# Antibody Fv designs against a Methylosinus CdiI immunity protein

Target, the CdiI immunity protein domain-containing protein from Methylosinus: MTVPDAFNAIANSFHQDTFLFHNSLDSAIRGSISELTPEQMRIAKDYLDELLSGKYSREQLIDIWSKSPAGSGGFGMPSPADGFLNRIRAALEAKLEALESE

Starting Fv, numbered sequentially along each chain: VH: QVQLQQSDAELVKPGASVKISCKASGYMAGLFDRHWVKQKPEQGLEWIGYILLWEDYIKYNEKFKGKATLTADKSSSTAYMQLNSLTSEDSAVYFCKMHGFAYWGQGTTLTVSS VL: DIVMTQSQKFMSTSLGNRVSVTCKASQNIGDYLAWFQQKPGQSPKTLIYSATKRPSGVPDRFTGSGSGTDFTLTINNVQSEDLAEYFCQQSFFDPYTFGGGTKLEIK

Here is the predicted structure of the unmutated complex.
Amino acid sequence: MTVPDAFNAIANSFHQDTFLFHNSLDSAIRGSISELTPEQMRIAKDYLDELLSGKYSREQLIDIWSKSPAGSGGFGMPSPADGFLNRIRAALEAKLEALESE
Amino acid sequence: QVQLQQSDAELVKPGASVKISCKASGYMAGLFDRHWVKQKPEQGLEWIGYILLWEDYIKYNEKFKGKATLTADKSSSTAYMQLNSLTSEDSAVYFCKMHGFAYWGQGTTLTVSS
Amino acid sequence: DIVMTQSQKFMSTSLGNRVSVTCKASQNIGDYLAWFQQKPGQSPKTLIYSATKRPSGVPDRFTGSGSGTDFTLTINNVQSEDLAEYFCQQSFFDPYTFGGGTKLEIK
């Protein structure tokens, strides 16, 4: 399965220094999507929809994250794995909805 | 600031078991993994495995399956490692750490001697 | 298991010099390489993550380079507090593995 560049761009915001710049996980998530174009957001959301479709085990989700830029940056998968990924998806969805209603 | 505090040094006899604790304090400490690492004097470091405190997910280095058992208490943000059937090869300093924050506990020295 | 080889177990240098500590992985690990510093009686400290990135608070005289299988930690302008053992670690393949370490001595 090919990981989209848009997903890796999000993951790149998570590294061992992330909490020098953010005082909450939600703030870090908002920051991680803030510079994406609407097209990139849509690609990333579609990928997260697939990951959270129920066909991936917890172990597979953890492995995907560990093989992203977040993993090399030393930012391990927050618990619970599907909950964390869903918070990213929800943030993308909310921002796309806001842009579309304008 | 996250801090990791490990239990005190242990002196035990061969064949016994020991349980080492690793308590995290600080904001969001309970969300992240606890890795365990073995360091013998004058030797390298070996990764034992990790546990996610809020998920029933544990990954072991196959070398340590059966030797080490990882558990956690989510409410106290404390991870535990039990070492079974101890031999002199188990004498080492054992560290816990969080992968994503580069925080290491102070280490727990285990001495297994007759 | 992925073998991480640090071919130099001991290195000696003088204050102000430049030293390079090498680490070779037995398979391609991309940039999933960290460098740690450990002073006697202390816990390891992260110097470099993602092969080349320096955590906040680590002096800029420490630099990491390389990707794939060959990695280097370079210490410029060596200071007395740099007397330590340096380890690499890969985090791409299970189990995660460490290099054997390189002890830096200052004459």

All structures and binding effects described here are predicted by computation, and none has been measured in the laboratory.

1. Heavy H99G + light Y32H has a large positive predicted effect and becomes the current lead. In CDR-H3, glycine gives up the histidine's packing on target G74. In CDR-L1, histidine keeps the tyrosine's packing on target K67, G71 and S72, while its backbone hydrogen-bond partners shift from K67 and S68 to S66 and K67. Heavy K59 gains a salt bridge to target E59, and light K53 a hydrogen bond to target N12. Smaller side chains may let the Fv settle closer, though neither replacement is isolated.

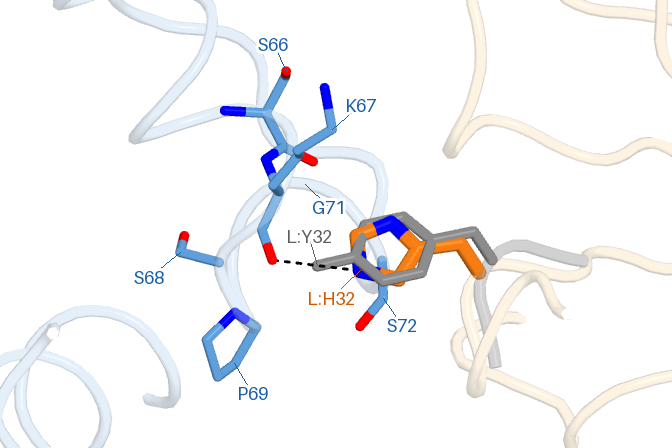
Light Y32H beside target S66, K67, G71 and S72, with the old side chain gray, the new one orange and the target blue. In every panel, a dashed line is a polar contact in that particular model; only those that persist from model to model count as bonds in the text.

2. Heavy Y57V + light S56R is disfavored by the calculation. Valine in CDR-H2 still touches target E59 and I62 but no longer reaches R58. The heavy K59 salt bridge and a backbone hydrogen bond between heavy E55 and target R58 also disappear. Light R56 adds packing on target L20, apparently too little compensation.

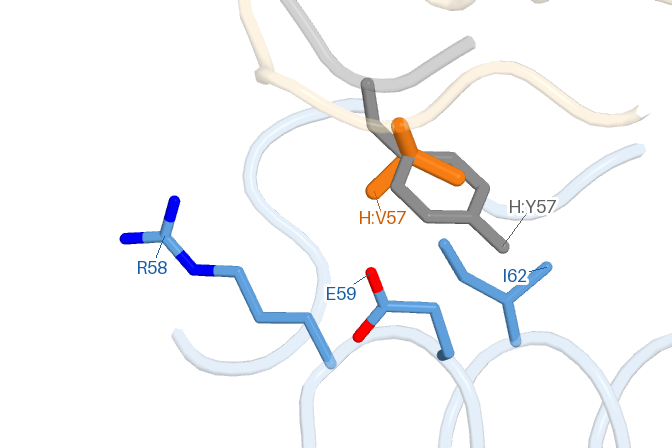
Heavy Y57V with target R58, E59 and I62.

3. For heavy F32M + heavy D33G + light P55V, the predicted effect is strongly negative. No reliable binding pose emerges. In the current lead, heavy F32 in CDR-H1 lies against target F19, F75 and P78, while the other two positions barely reach the target. Losing an aromatic ring from this hydrophobic patch is a plausible cause.

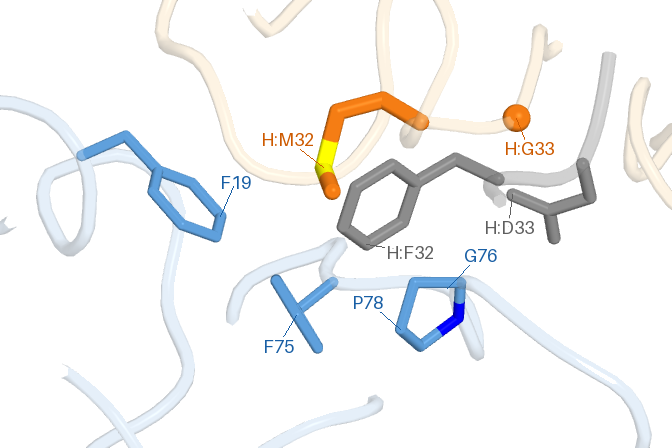
Heavy F32M + heavy D33G with target F19, F75, G76 and P78.

4. The calculation strongly disfavors heavy W54S + heavy E55N + light H32Y. The Fv cannot be placed with confidence. Serine removes the ring covering target S79 and P80, and asparagine removes the charge paired with target R58. Light Y32 is compatible with a pose in the starting design, which casts suspicion on the two CDR-H2 replacements.

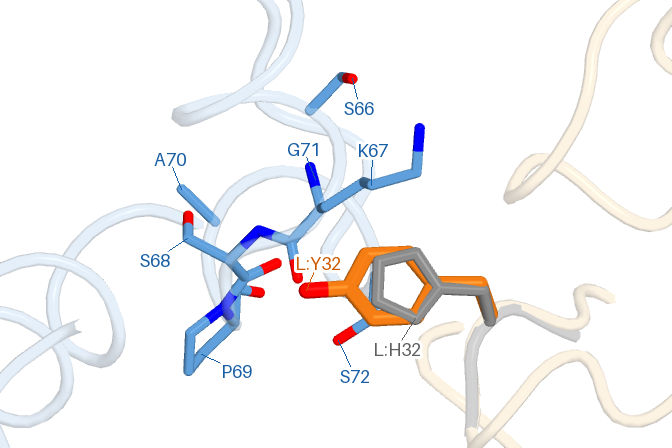
Light H32Y, laid onto the earlier design's pose, with target S66 through S72.

5. Light Y49F + light R54K + light F92L has a negative predicted effect. At framework position 49, phenylalanine keeps the packing on target H15, Q16 and G73 but lacks the hydroxyl to hydrogen-bond with H15. Light K54 remains peripheral, and light L92 still rests on target K67. The missing bond may explain the decline, despite new contacts from heavy E55 and F101.

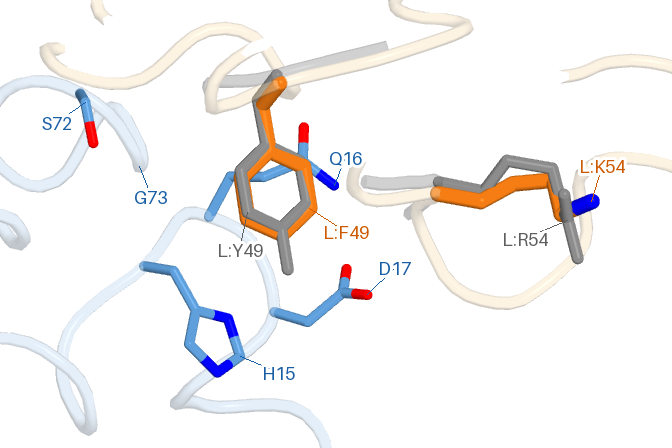
Light Y49F + light R54K with target H15, Q16, D17, S72 and G73.

6. Heavy L31K + heavy W54Y + heavy G100F is strongly disfavored by the calculation. Its pose is too uncertain to read. In the current lead, heavy L31 and G100 bond backbone to backbone with target S79 and G74, respectively, and heavy W54 covers target S79 and P80. A phenyl ring may crowd the close approach at heavy 100, but the other replacements could also contribute.

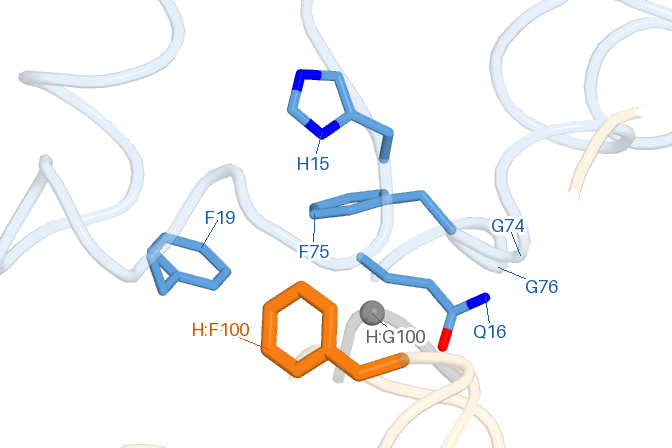
Heavy G100F, laid onto the earlier design's pose, with target F19, G74, F75 and G76.

7. The predicted effect of heavy Y57Q + light Y49F + light S91A is strongly negative. No dependable pose is found. The design removes both the ring lying across target R58, E59 and I62 and the hydroxyl that bonds to target H15, whereas light S91 has little contact to lose. Weakening two separate sites together may be too costly.

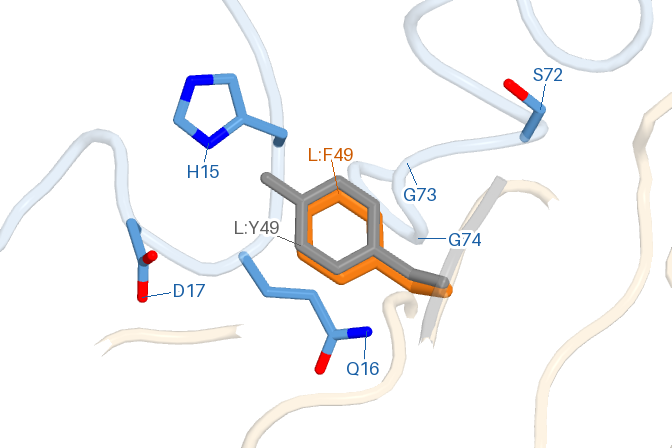
Light Y49F, laid onto the earlier design's pose, with target H15, Q16 and G73.

8. Heavy F101P + light H32F + light S56G carries a large negative predicted effect. The modelled complex is unreliable. Proline removes the ring that meets target F19 and constrains the CDR-H3 backbone, while phenylalanine cannot make the histidine's side-chain hydrogen bonds. Light 56 holds target D17 through the backbone, so it seems a less likely cause.

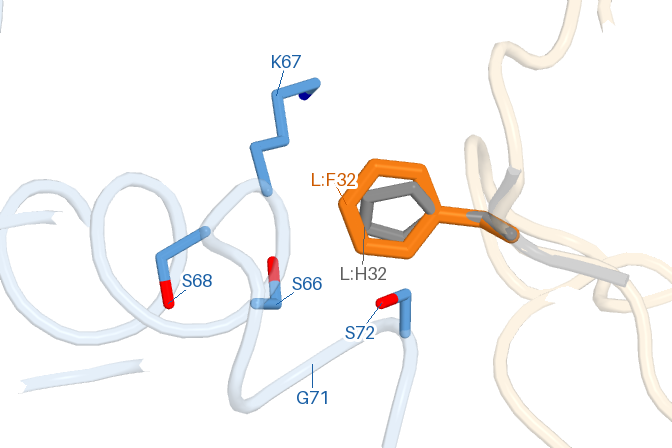
Light H32F, laid onto the earlier design's pose, with target S66, K67, S68, G71 and S72.

9. The calculation favors heavy E55D + heavy G100T + light S56A, which becomes the current lead. The shorter aspartate keeps the salt bridge to target R58 and the bond to the A81 backbone, and adds hydrogen bonds to S79. Heavy W54 also gains a backbone bond to target S79. Heavy T100 trades a backbone bond with target G74 for packing on F75, and light A56 retains the bond to target D17. The richer network around S79 may outweigh the losses, which include light K53's bond to target N12.

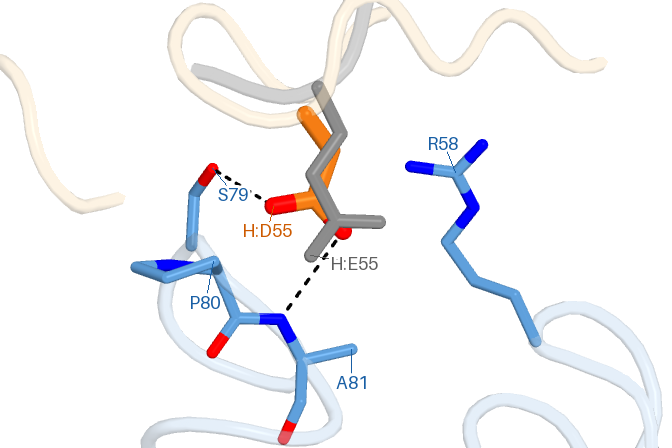
Heavy E55D with target R58, S79, P80 and A81.

10. Heavy Y27W + heavy L31D + heavy F101Y has a positive predicted effect and takes over as the current lead. In CDR-H1, tryptophan packs on target F19 and N23, where tyrosine only grazed N23 and S24, although heavy M28 loses F19. Heavy D31 preserves the backbone bond with target S79, and heavy Y101 merely brushes target Q16. The unchanged heavy D33 now packs on target G76 and hydrogen-bonds to the M77 backbone, suggesting a better-seated CDR-H1.

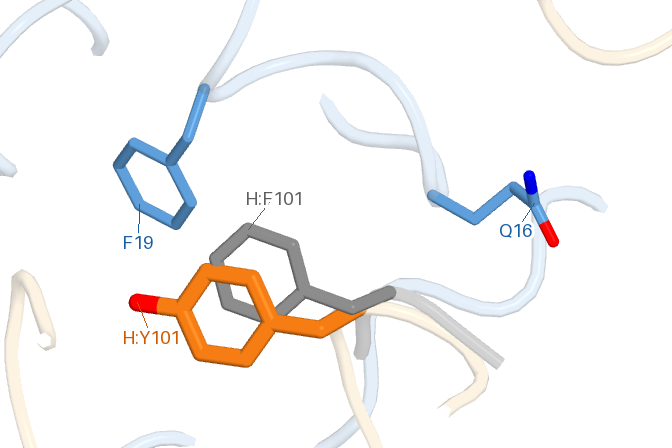
Heavy F101Y with target Q16 and F19.

11. Heavy D31N + heavy Y50F + heavy D55Q is disfavored by the calculation. Heavy N31 keeps the backbone bond, and heavy 50 remains at the fringe of target I62. Heavy Q55, longer and neutral, loses the aspartate's whole network with target R58, S79, P80 and A81. This is the likeliest cause, and extra packing by heavy W27, M28 and D56 does not make up the difference.

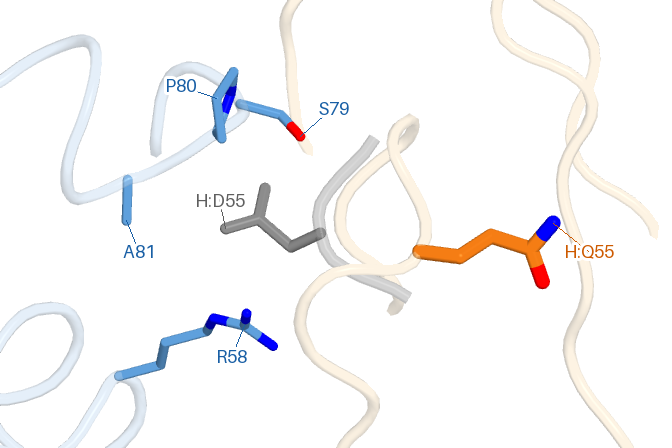
Heavy D55Q with target R58, S79, P80 and A81.

12. For heavy A29M + heavy Y101M + light H32L, the predicted effect is strongly negative. No trustworthy pose results. Methionine may be too long where heavy A29 meets target F19, and leucine cannot replace light H32's hydrogen bonds to the target backbone at K67 and S72. Heavy Y101 has little direct contact to lose.

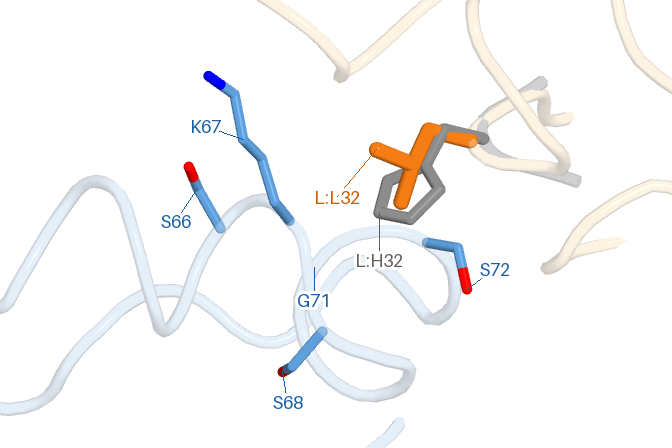
Light H32L with target S66, K67, S68, G71 and S72.

13. The calculation strongly disfavors heavy F32W + heavy D56A + light F92S. Tryptophan keeps target F19 and F75 but loses M77 and P78, and neighboring heavy D33 loses its contacts with target G76 and M77. The larger ring may push CDR-H1 out of place. Light S92 also gives up most of the packing on target K67, while heavy 56 has no stable contact before or after.

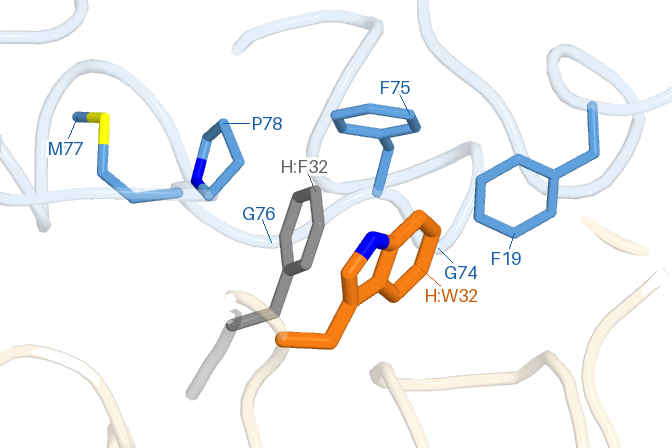
Heavy F32W with target F19, F75, M77 and P78.

14. Heavy L52K + heavy G99F + light P55Y has a large negative predicted effect. Lysine in CDR-H2 loses leucine's hydrophobic contacts with target I62 and M77. Heavy F99 reaches target F75 and light Y55 stays on target Q16, but heavy D31, F32 and D33 each lose a contact. A charge at a nonpolar site, added bulk in CDR-H3, or both may displace the heavy chain.

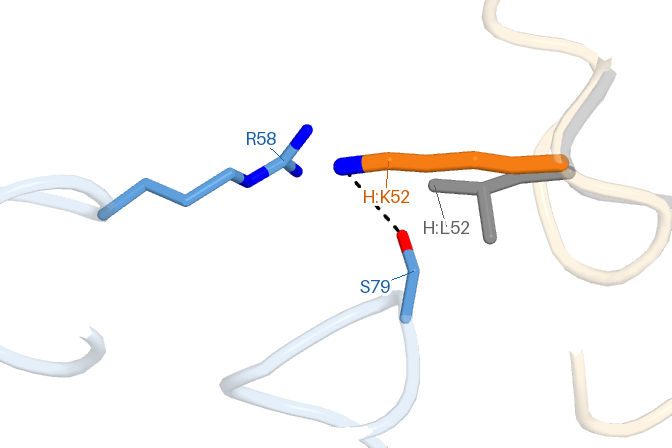
Heavy L52K with target R58 and S79, the old binder laid onto the new pose.

15. Heavy T100G + light D31W + light A56G is strongly disfavored by the calculation. Heavy G100 loses the packing on target F75 without regaining its earlier bond to G74. Light W31 gives up the aspartate's hydrogen bond to target S72, and heavy D33 loses target G76 and M77. Light G56 keeps its backbone bond and light K53 regains target N12, so the first two replacements look more responsible.

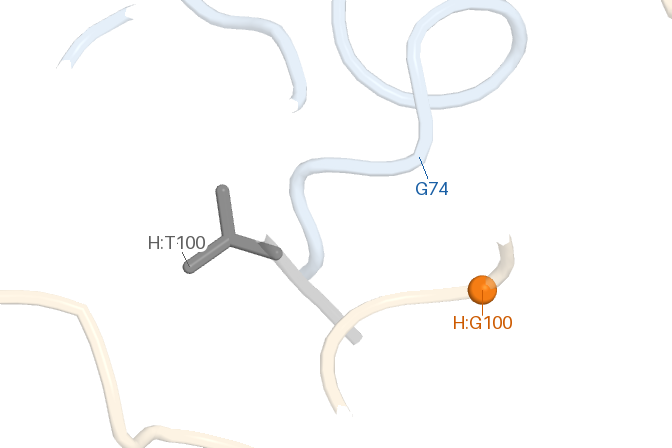
Heavy T100G with target G74, the old binder laid onto the new pose.

Design 10 is the best overall, combining the replacements from designs 1, 9 and 10. The calculation strongly favors it over the start and models its interface with confidence.

Final Fv: VH: QVQLQQSDAELVKPGASVKISCKASGWMAGDFDRHWVKQKPEQGLEWIGYILLWDDYIKYNEKFKGKATLTADKSSSTAYMQLNSLTSEDSAVYFCKMGTYAYWGQGTTLTVSS VL: DIVMTQSQKFMSTSLGNRVSVTCKASQNIGDHLAWFQQKPGQSPKTLIYSATKRPAGVPDRFTGSGSGTDFTLTINNVQSEDLAEYFCQQSFFDPYTFGGGTKLEIK

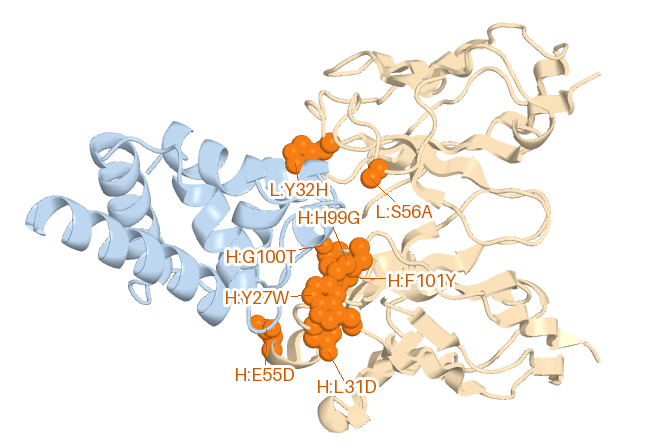
The final complex, target pale blue and binder pale orange, with side chains that differ from the start as orange spheres.

Every design changes several positions, so individual preferences remain inferences. At the target's hydrophobic patch around F19, F75, M77 and P78, the predictions favor phenylalanine at heavy 32, supported by heavy W27, A29, L52 and T100, with glycine at heavy 99 and heavy D33 bonding to the target backbone. Near target R58 and S79, they favor a short acid at heavy 55, flanked by the rings of heavy W54 and Y57, with heavy K59 facing target E59. On the light chain, they favor hydrogen-bonding side chains: light D31, H32 and S50 around target S72, and light Y49 at target H15. Light F92 covers target K67, while light 56 keeps its backbone bond with every side chain modelled in a usable pose.

The predictions argue against neutralizing heavy 55, putting a charge at heavy 52, removing the ring at heavy 54 or 57, placing bulkier rings at heavy 32, 99 or 100, and stripping the polar groups from light 31, 32 or 49.